The target is the YdaS antitoxin of the YdaST toxin-antitoxin system from Paracoccaceae.

Target sequence: MLKQSILHRMNQKELISIWGSAAALARALNKPEATVNHWFQRGSIPAKHDAAIIEAARRAGHVVTPEDLFKLRQEMARRMERAA

Starting nanobody, numbered sequentially along the chain: QVQLVESGGGLVQAGGSLRLSCAASGRTFSTYSMGWFRQAQGKEREFVATISSIGGRTYYTNSVKGRFTISRDDATNTVYLQMNSLKPEDTAIYYCAAIRSFGRSAAIRAEYYQYWGQGTQVTVSS

Structure prediction before any mutation:
């Protein structure tokens, strides 16, 4: 229990910071800004976008793994449950 | 571009200590997580320790936990590995490496690291 609380997971702010903003991320993915904003507002990034996000991060000089995105998705879902 | 140079390796008796240093050159050292990996003769390179860029969070492979301490000094662009209670099975070439990542999942896997030093030999005699 306590040991797992020490493990750092990439959070939403950290992911976005790779590009500086959700708008910049949307441009990197060649997607409408509204689409990317919706992911973060609803706390749900569809898994089908994982490869594109990983590649966009690589181009920006950052490493993002499939596990990073899986765990981020879990945390986003957990936060939405608490806010409800 | 980050260039990494390890130093501090050598021959030491079992139970002894060594301190490895990794001098980093290039801008933005403070934005990289840093890791130590080691490769024994005939084996694959294995994770030893990592320290995050933000927060200084550390992670160790189980076999070195309690004996090794990773640290960083962003003012001098240097990463250290303090190795205490050394055992013959710690004998390996030790590599310093750098990665720009926020999560631990990449920081413990050699294939994700973006920059590598040349390695420094550590030999622990029985």
């Amino acid at each position: 229990m306590l040991k797992q609380s020490i493990l750092h997971r990439m959070n939403q702010k950290e992911l976005i910071s790779i590009w500086g903003s959700a708008a910049a991320l949307a441009r990197a993915l060649n997607k409408p800004e509204a689409t990317v904003n919706h992911w973060f507002q609803r706390g749900s990034i569809p898994a089908k976008h994982d490869a594109a996000i990983i590649e966009a991060a690589r181009r920006a000089g950052h490493v993002v793994t499939p596990e990073d995105l899986f765990k981020l998705r879990q945390e986003m879902a957990r936060r939405m449950e608490r806010a409800a | 571009q980050v260039q990494l140079v390890e130093s501090g390796g050598g021959l030491v008796q079992a139970g002894g200590s060594l301190r490895l240093s990794c001098a980093a050159s290039g801008r933005t050292f403070s934005t990289y997580s840093m890791g130590w990996f080691r490769q024994a003769q005939g084996k694959e390179r294995e994770f030893v320790a990592t320290i995050s860029s933000i927060g200084g969070r550390t992670y160790y492979t189980n076999s070195v936990k309690g004996r090794f301490t990773i640290s960083r000094d962003d003012a001098t662009n240097t990463v250290y590995l303090q190795m205490n209670s050394l055992k013959p099975e710690d004998t390996a070439i030790y590599y310093c490496a750098a990665i720009r990542s926020f999560g631990r999942s990449a920081a413990i896997r050699a294939e994700y690291y973006q920059y590598w030093g040349q390695g420094t030999q550590v030999t622990v005699s029985s």

All structures and binding outcomes here are computed, not measured.

## Variant 1: G56S, S105D, I108F

In the starting nanobody, our initial reference, Ser105 hydrogen-bonds to target Thr65 and Asp68 and rests against Glu67, while Gly56 and Ile108 make no steady contact. The combination is predicted to be neutral and is not kept. The pose shifts, Asp105 forms a salt bridge with target Lys71, and Phe108 meets target Leu2. Lost contacts may offset these gains.

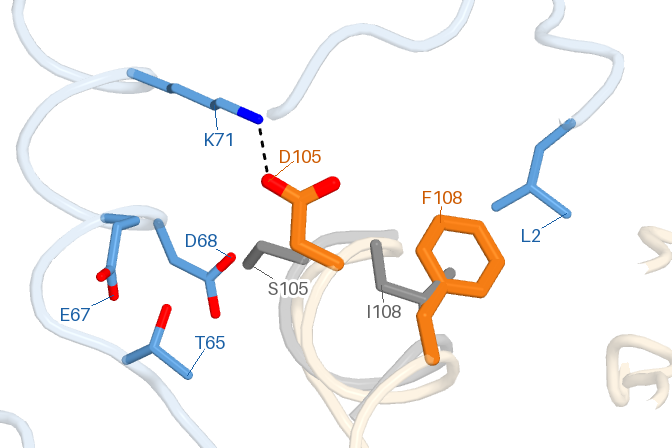
S105D and I108F near target Leu2, Glu67 and Lys71, with old side chains gray, new ones orange and target residues blue. In every panel, a dashed line is a polar contact in that particular model; the text follows the consensus of the predictions, so the two can differ.

## Variant 2: G103H, A106V, Y112F

Gly103 grazes target His8, Met10 and Asp68. Ala106 brushes target Val63 and Thr65, which Tyr112 packs against. This variant comes out far behind in the prediction, with no reliable pose. Crowding at the two small residues is a possible cause.

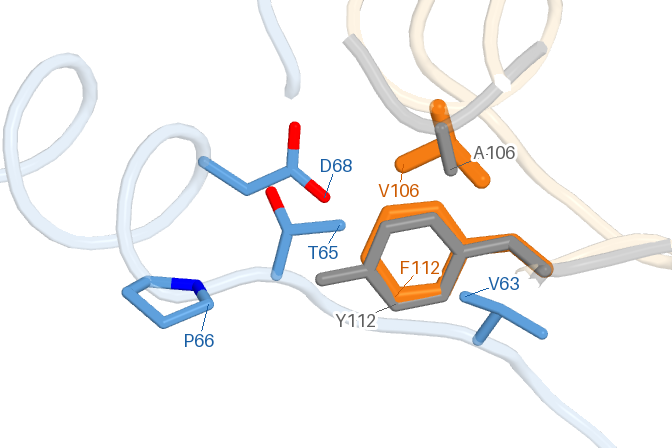
Y112F and A106V overlaid on the reference pose, near target Val63 and Thr65.

## Variant 3: Q114V

Gln114 hydrogen-bonds to the backbone of target Gly61 and lies against Val63. The mutation is predicted to be deleterious. Val114 makes no steady contact, probably because it is shorter and has no amide to bond with.

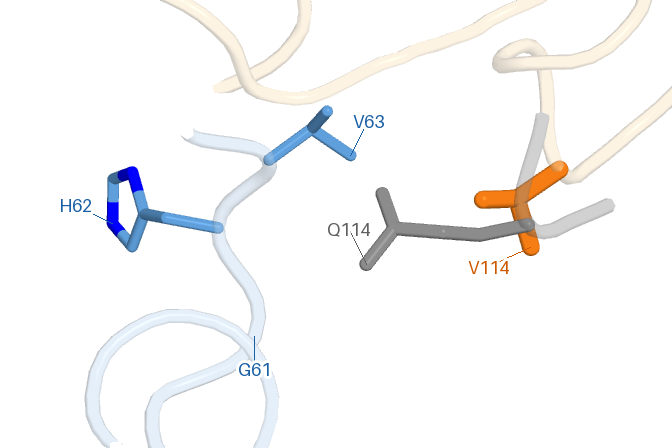
Q114V beside target Gly61, His62 and Val63.

## Variant 4: Y59F, S105D

Tyr59 in CDR2 leans on target Leu7, and Ser105 bonds to target Thr65 and Asp68. The prediction is essentially unchanged, so the reference stays. Phe59 touches target Gln4 and Leu7. Asp105 pairs with target Lys71, but repulsion from nearby Glu67 and Asp68 may cancel the benefit.

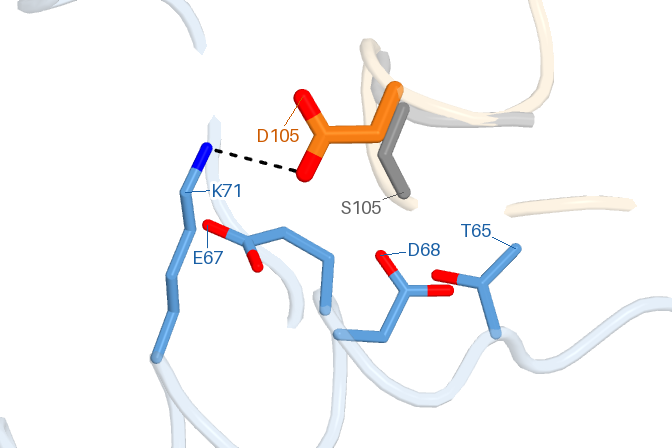
S105D among target Thr65, Glu67, Asp68 and Lys71.

## Variant 5: S105L, A106P, Q114F

Ser105 and Gln114 both hydrogen-bond to the target, and Ala106 skims its Val63 and Thr65. The result is a much poorer predicted binder that finds no dependable pose. Losing both polar side chains could explain this, as could proline constraining CDR3.

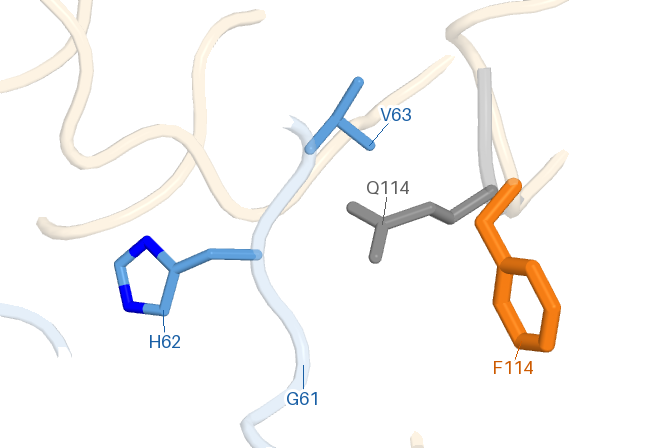
Q114F overlaid on the reference pose, beside target Gly61, His62 and Val63.

## Variant 6: I99T, G103F, R104S

Ile99 contacts target Val63, Arg104 contacts target Leu7, and Gly103 sits lightly against the target near Met10. Together the mutations are predicted to be strongly deleterious. With no trustworthy pose, their effects cannot be separated.

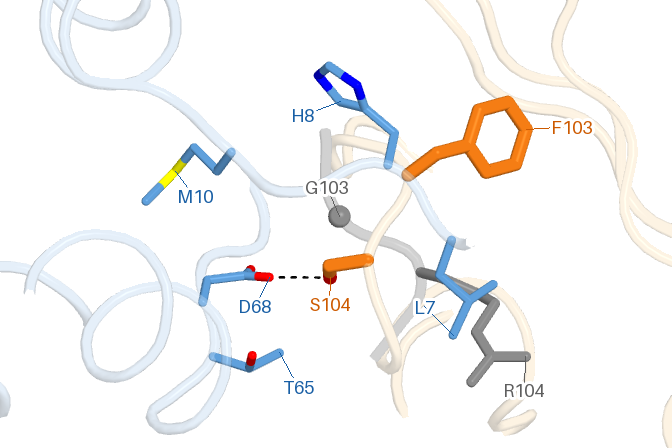
G103F and R104S near target Leu7, His8, Met10 and Asp68.

## Variant 7: Y59F, R104A

Tyr59 and Arg104 both rest on target Leu7. This pair comes out ahead in the prediction and becomes the reference. Phe59 touches target Leu2 and Leu7, while Ala104 packs against Leu7 and His8 and makes a backbone-to-backbone hydrogen bond with His8. Removing the long, charged arginine may let the main chains approach, though neither mutation is tested alone.

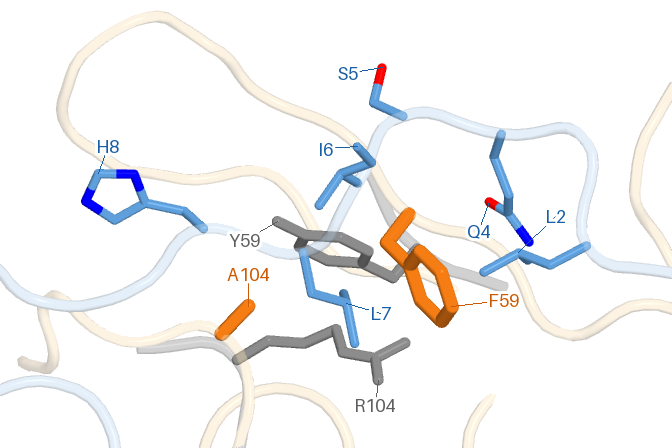
R104A and Y59F near target Leu2, Leu7 and His8.

## Variant 8: F59W, F102M, Y112F

Phe59 contacts target Leu2 and Leu7, Phe102 nestles among target Met10, Glu14, Ile18 and His62, and Tyr112 covers target Val63 and Thr65. Predicted binding is much poorer. Phe112 keeps its partners and Trp59 trades Leu2 for Ser5, but Met102 loses Ile18 and His62. An underfilled pocket is one plausible cause.

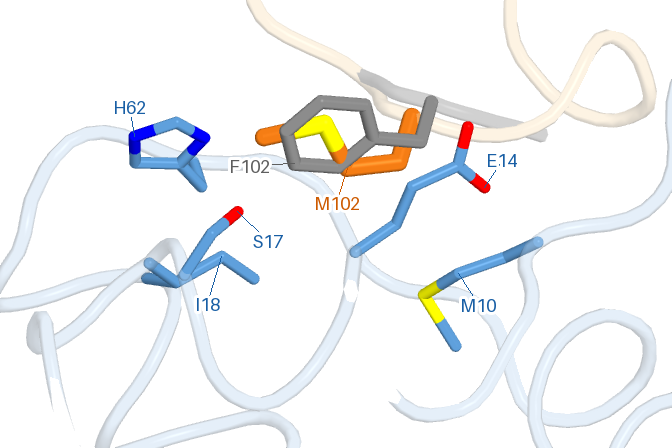
F102M among target Met10, Glu14, Ile18 and His62.

## Variant 9: F59P, F102W, Y112H

The same three aromatics change, at the target's Leu7, Met10 and Val63 patches respectively. The variant falls far behind in the prediction and has no reliable pose. Altering all three packing surfaces may leave too little to anchor it.

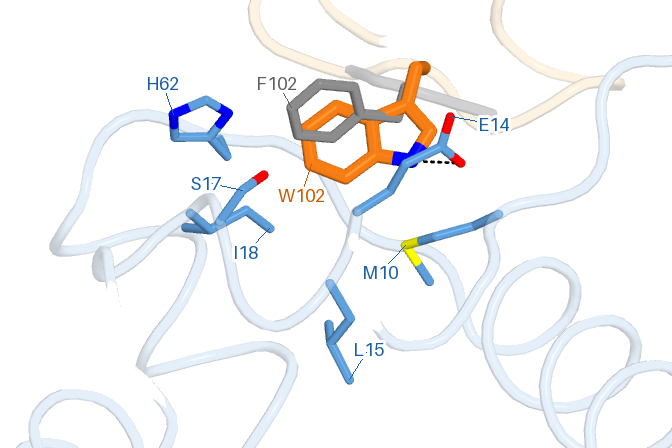
F102W near target Met10, Glu14, Ile18 and His62.

## Variant 10: F102W

Only Phe102 changes, in the pocket lined by target Met10, Glu14, Ile18 and His62. This is predicted to be strongly deleterious. Trp102 gains hydrogen bonds to target Ser17 and the Glu14 backbone but loses His62. The pocket seems to reward the fit of a phenyl ring more than extra polar bonds.

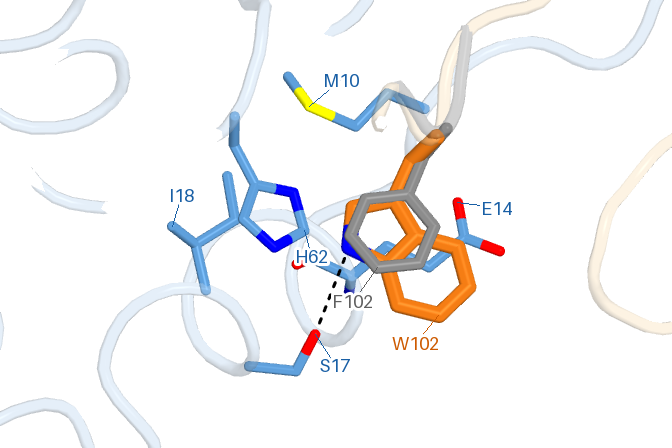
F102W with target Met10, Glu14, Ser17, Ile18 and His62.

## Variant 11: I99L, F102R, A104L

Ile99 touches target Val63, Phe102 fills its pocket, and Ala104 lies against target Leu7 and His8. This is a far poorer predicted binder. Both leucines preserve the earlier contacts, and Arg102 hydrogen-bonds to target Ser17, His62 and the Glu14 backbone. Placing a charge beside target Met10 and Ile18 may cost more than those bonds return.

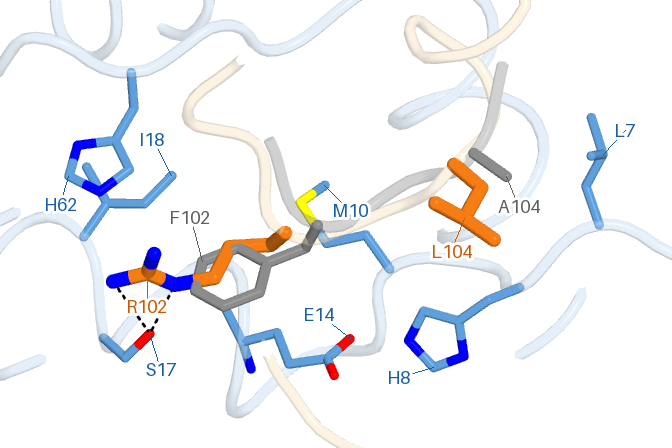
F102R and A104L near target Leu7, His8, Met10, Glu14, Ser17 and His62.

## Variant 12: I108F

Ile108 in CDR3 has no steady target contact. The mutation is predicted to be beneficial and joins the reference. Phe108 reaches target Leu7, and this added hydrophobic packing probably explains the gain. Meanwhile, Ser105 now hydrogen-bonds to target Glu67 and lets go of Thr65.

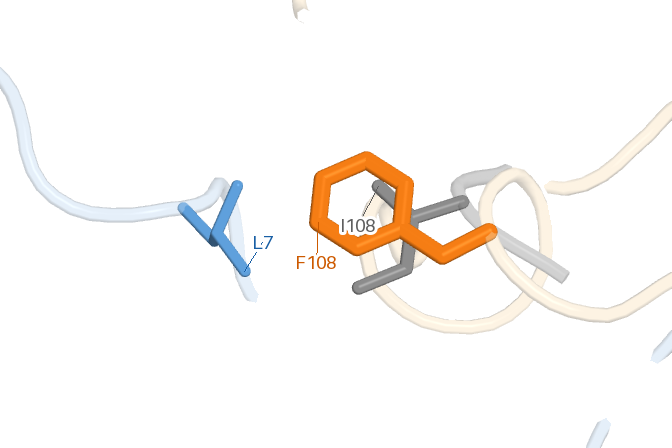
I108F beside target Leu7.

## Variant 13: G56S

Gly56 in CDR2 makes no lasting contact with the target. The variant comes out far behind in the prediction. Ser56 makes none either, but the pose shifts: Phe59 leaves target Leu7, Ser101 loses its bond to target Val63, and Phe102 leaves target Ile18 while gaining Leu15 and Val64. Glycine may support a particular loop shape, although neutral variant 1 shows that the cost depends on the surrounding sequence.

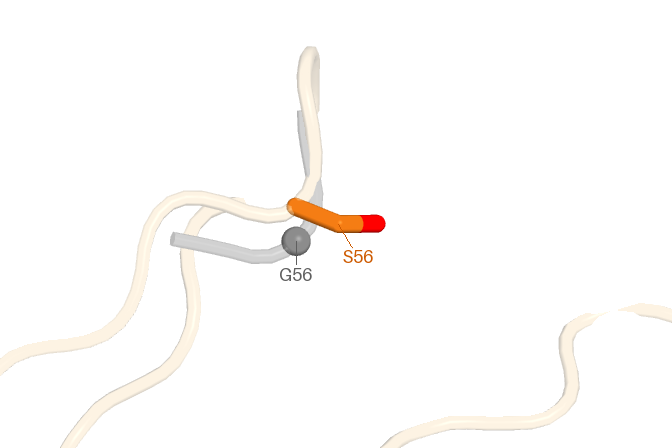
G56S, with no target residue close enough to be drawn.

## Variant 14: R57K, F102D, G103L

Arg57 brushes target Ile6 and His8, Phe102 occupies its pocket, and Gly103 is in faint contact next door. The set is predicted to be highly deleterious, yielding no credible pose. Aspartate would put a negative charge near target Glu14 and remove the ring, though the other mutations may contribute.

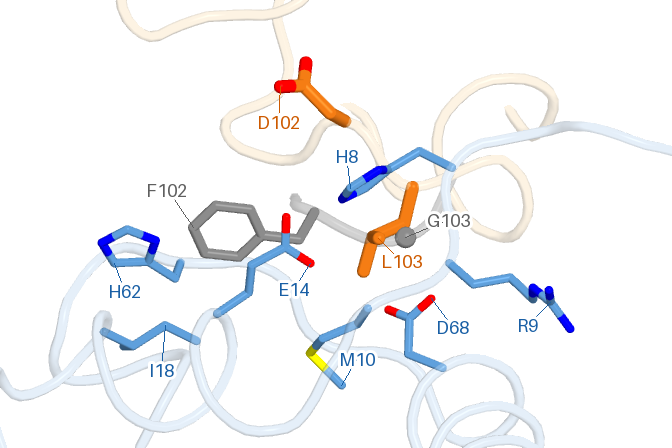
F102D and G103L near target His8, Met10, Glu14, Ile18 and Asp68.

## Variant 15: R100Y

Arg100 lies against target His62 and makes a backbone-to-backbone hydrogen bond with Val63. Tyrosine here gives a much poorer predicted binder, without a dependable pose. It could in principle make the same backbone bond, so the side chain evidently matters, but the contacts do not show why.

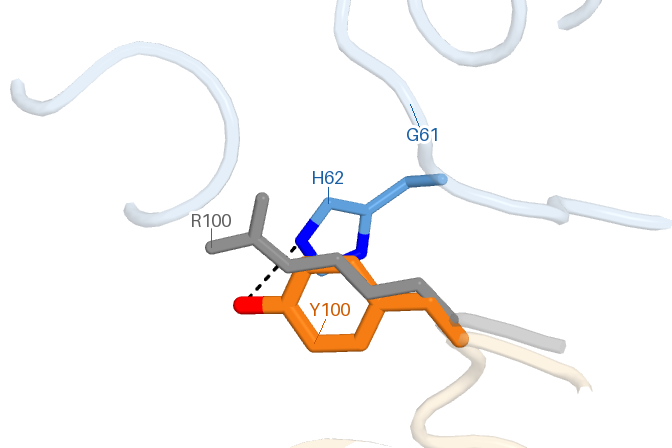
R100Y beside target Gly61 and His62.

## Variant 16: F59I, I99F, G103P

Phe59 rests on target Leu7, Ile99 rests on target Val63, and Gly103 grazes target His8, Met10 and Asp68. The prediction puts this variant far behind and settles on no pose. Proline could distort CDR3 right beside Phe102, but either packing change might also be responsible.

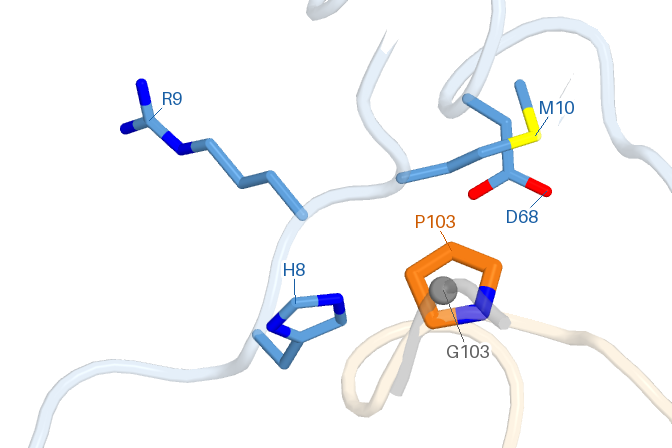
G103P overlaid on the reference pose, near target His8, Met10 and Asp68.

## Variant 17: I99G, G103F, Q114N

Ile99 and Gln114 both contact target Val63, Gln114 also bonds to target Gly61, and Gly103 makes only glancing contact. These mutations are predicted to be very deleterious, again with no reliable pose. Trimming the side chains around Val63 while adding bulk at binder position 103 may spoil the fit in both places.

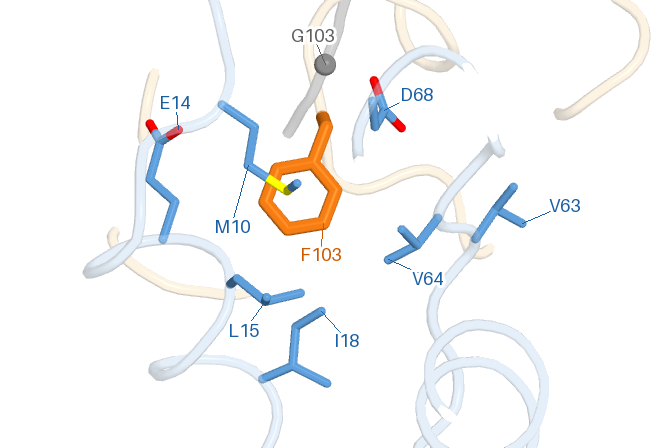
G103F near target Met10, Ile18, Val63 and Asp68.

## Variant 18: G56S, S105D

Gly56 has no steady partner, and Ser105 hydrogen-bonds to target Glu67. The pair comes out well behind in the prediction. Asp105 forms its salt bridge with target Lys71, close to the like-charged Glu67. The pose shifts with the same losses as in variant 13, which points to G56S.

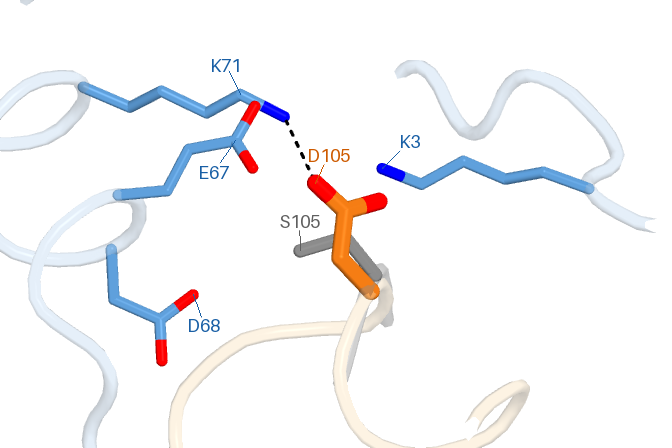
S105D near target Lys3, Glu67, Asp68 and Lys71.

## Variant 19: G55D, S105D, A107L

Gly55 and Ala107 lack steady contacts, while Ser105 bonds to target Glu67. This is a better predicted binder and becomes the reference. Asp105 pairs with target Lys71 despite nearby Asp68. Asp55 only brushes target His8, but neighbouring Ile54 now packs against that histidine, and Leu107 has no steady contact. Either the salt bridge or the CDR2 packing could account for the gain.

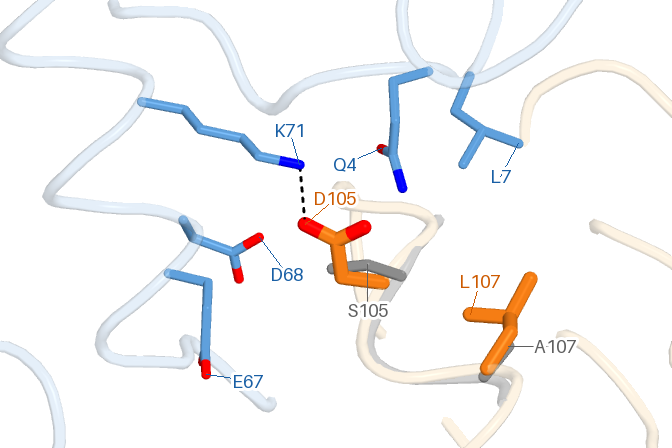
S105D and A107L near target Leu7, Glu67, Asp68 and Lys71.

## What this target wants

The best design is variant 19, which carries G55D, Y59F, R104A, S105D, A107L and I108F. It comes out far ahead of the start in the prediction, with a confidently modelled interface.

Final sequence: QVQLVESGGGLVQAGGSLRLSCAASGRTFSTYSMGWFRQAQGKEREFVATISSIDGRTFYTNSVKGRFTISRDDATNTVYLQMNSLKPEDTAIYYCAAIRSFGADALFRAEYYQYWGQGTQVTVSS

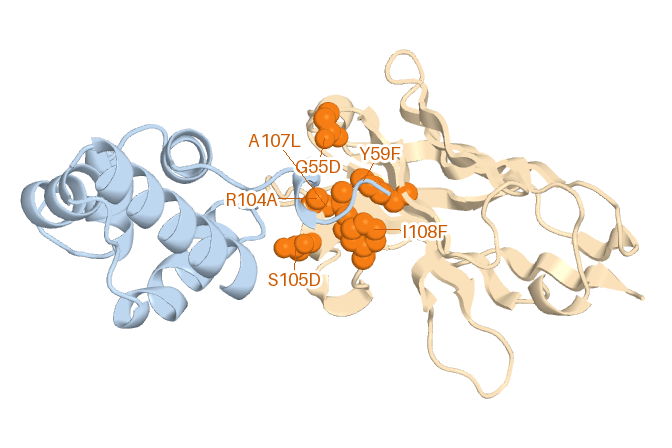
The final complex, with the target pale blue, the nanobody pale orange and side chains that differ from the start as orange spheres.

The predictions favor keeping the core of CDR3. Phe102 suits the target's Met10, Glu14, Ile18 and His62 pocket, and every variant replacing it falls far behind. The same holds for Gly103, though it is never changed alone. Arg100 and Ser101 hydrogen-bond to the backbone of target Val63, while Ile99, Tyr112 and Gln114 pack around that residue. Gln114 also supplies an amide to reach target Gly61.

Around target Leu7 and His8, the predictions favor nonpolar side chains: Phe59, Ile54 and a small Ala104 whose backbone bonds to His8. Phe108 is beneficial in the prediction when introduced alone, although it has no steady contact in the final model. Asp105 can reach target Lys71, but it sits by acidic residues and its value depends on the accompanying mutations.

The predictions argue against trading the Phe102 ring for extra hydrogen bonds, adding bulk at binder position 103, and introducing R100Y or Q114V. They also disfavor G56S in the improved designs, even though that position makes no steady contact with the target.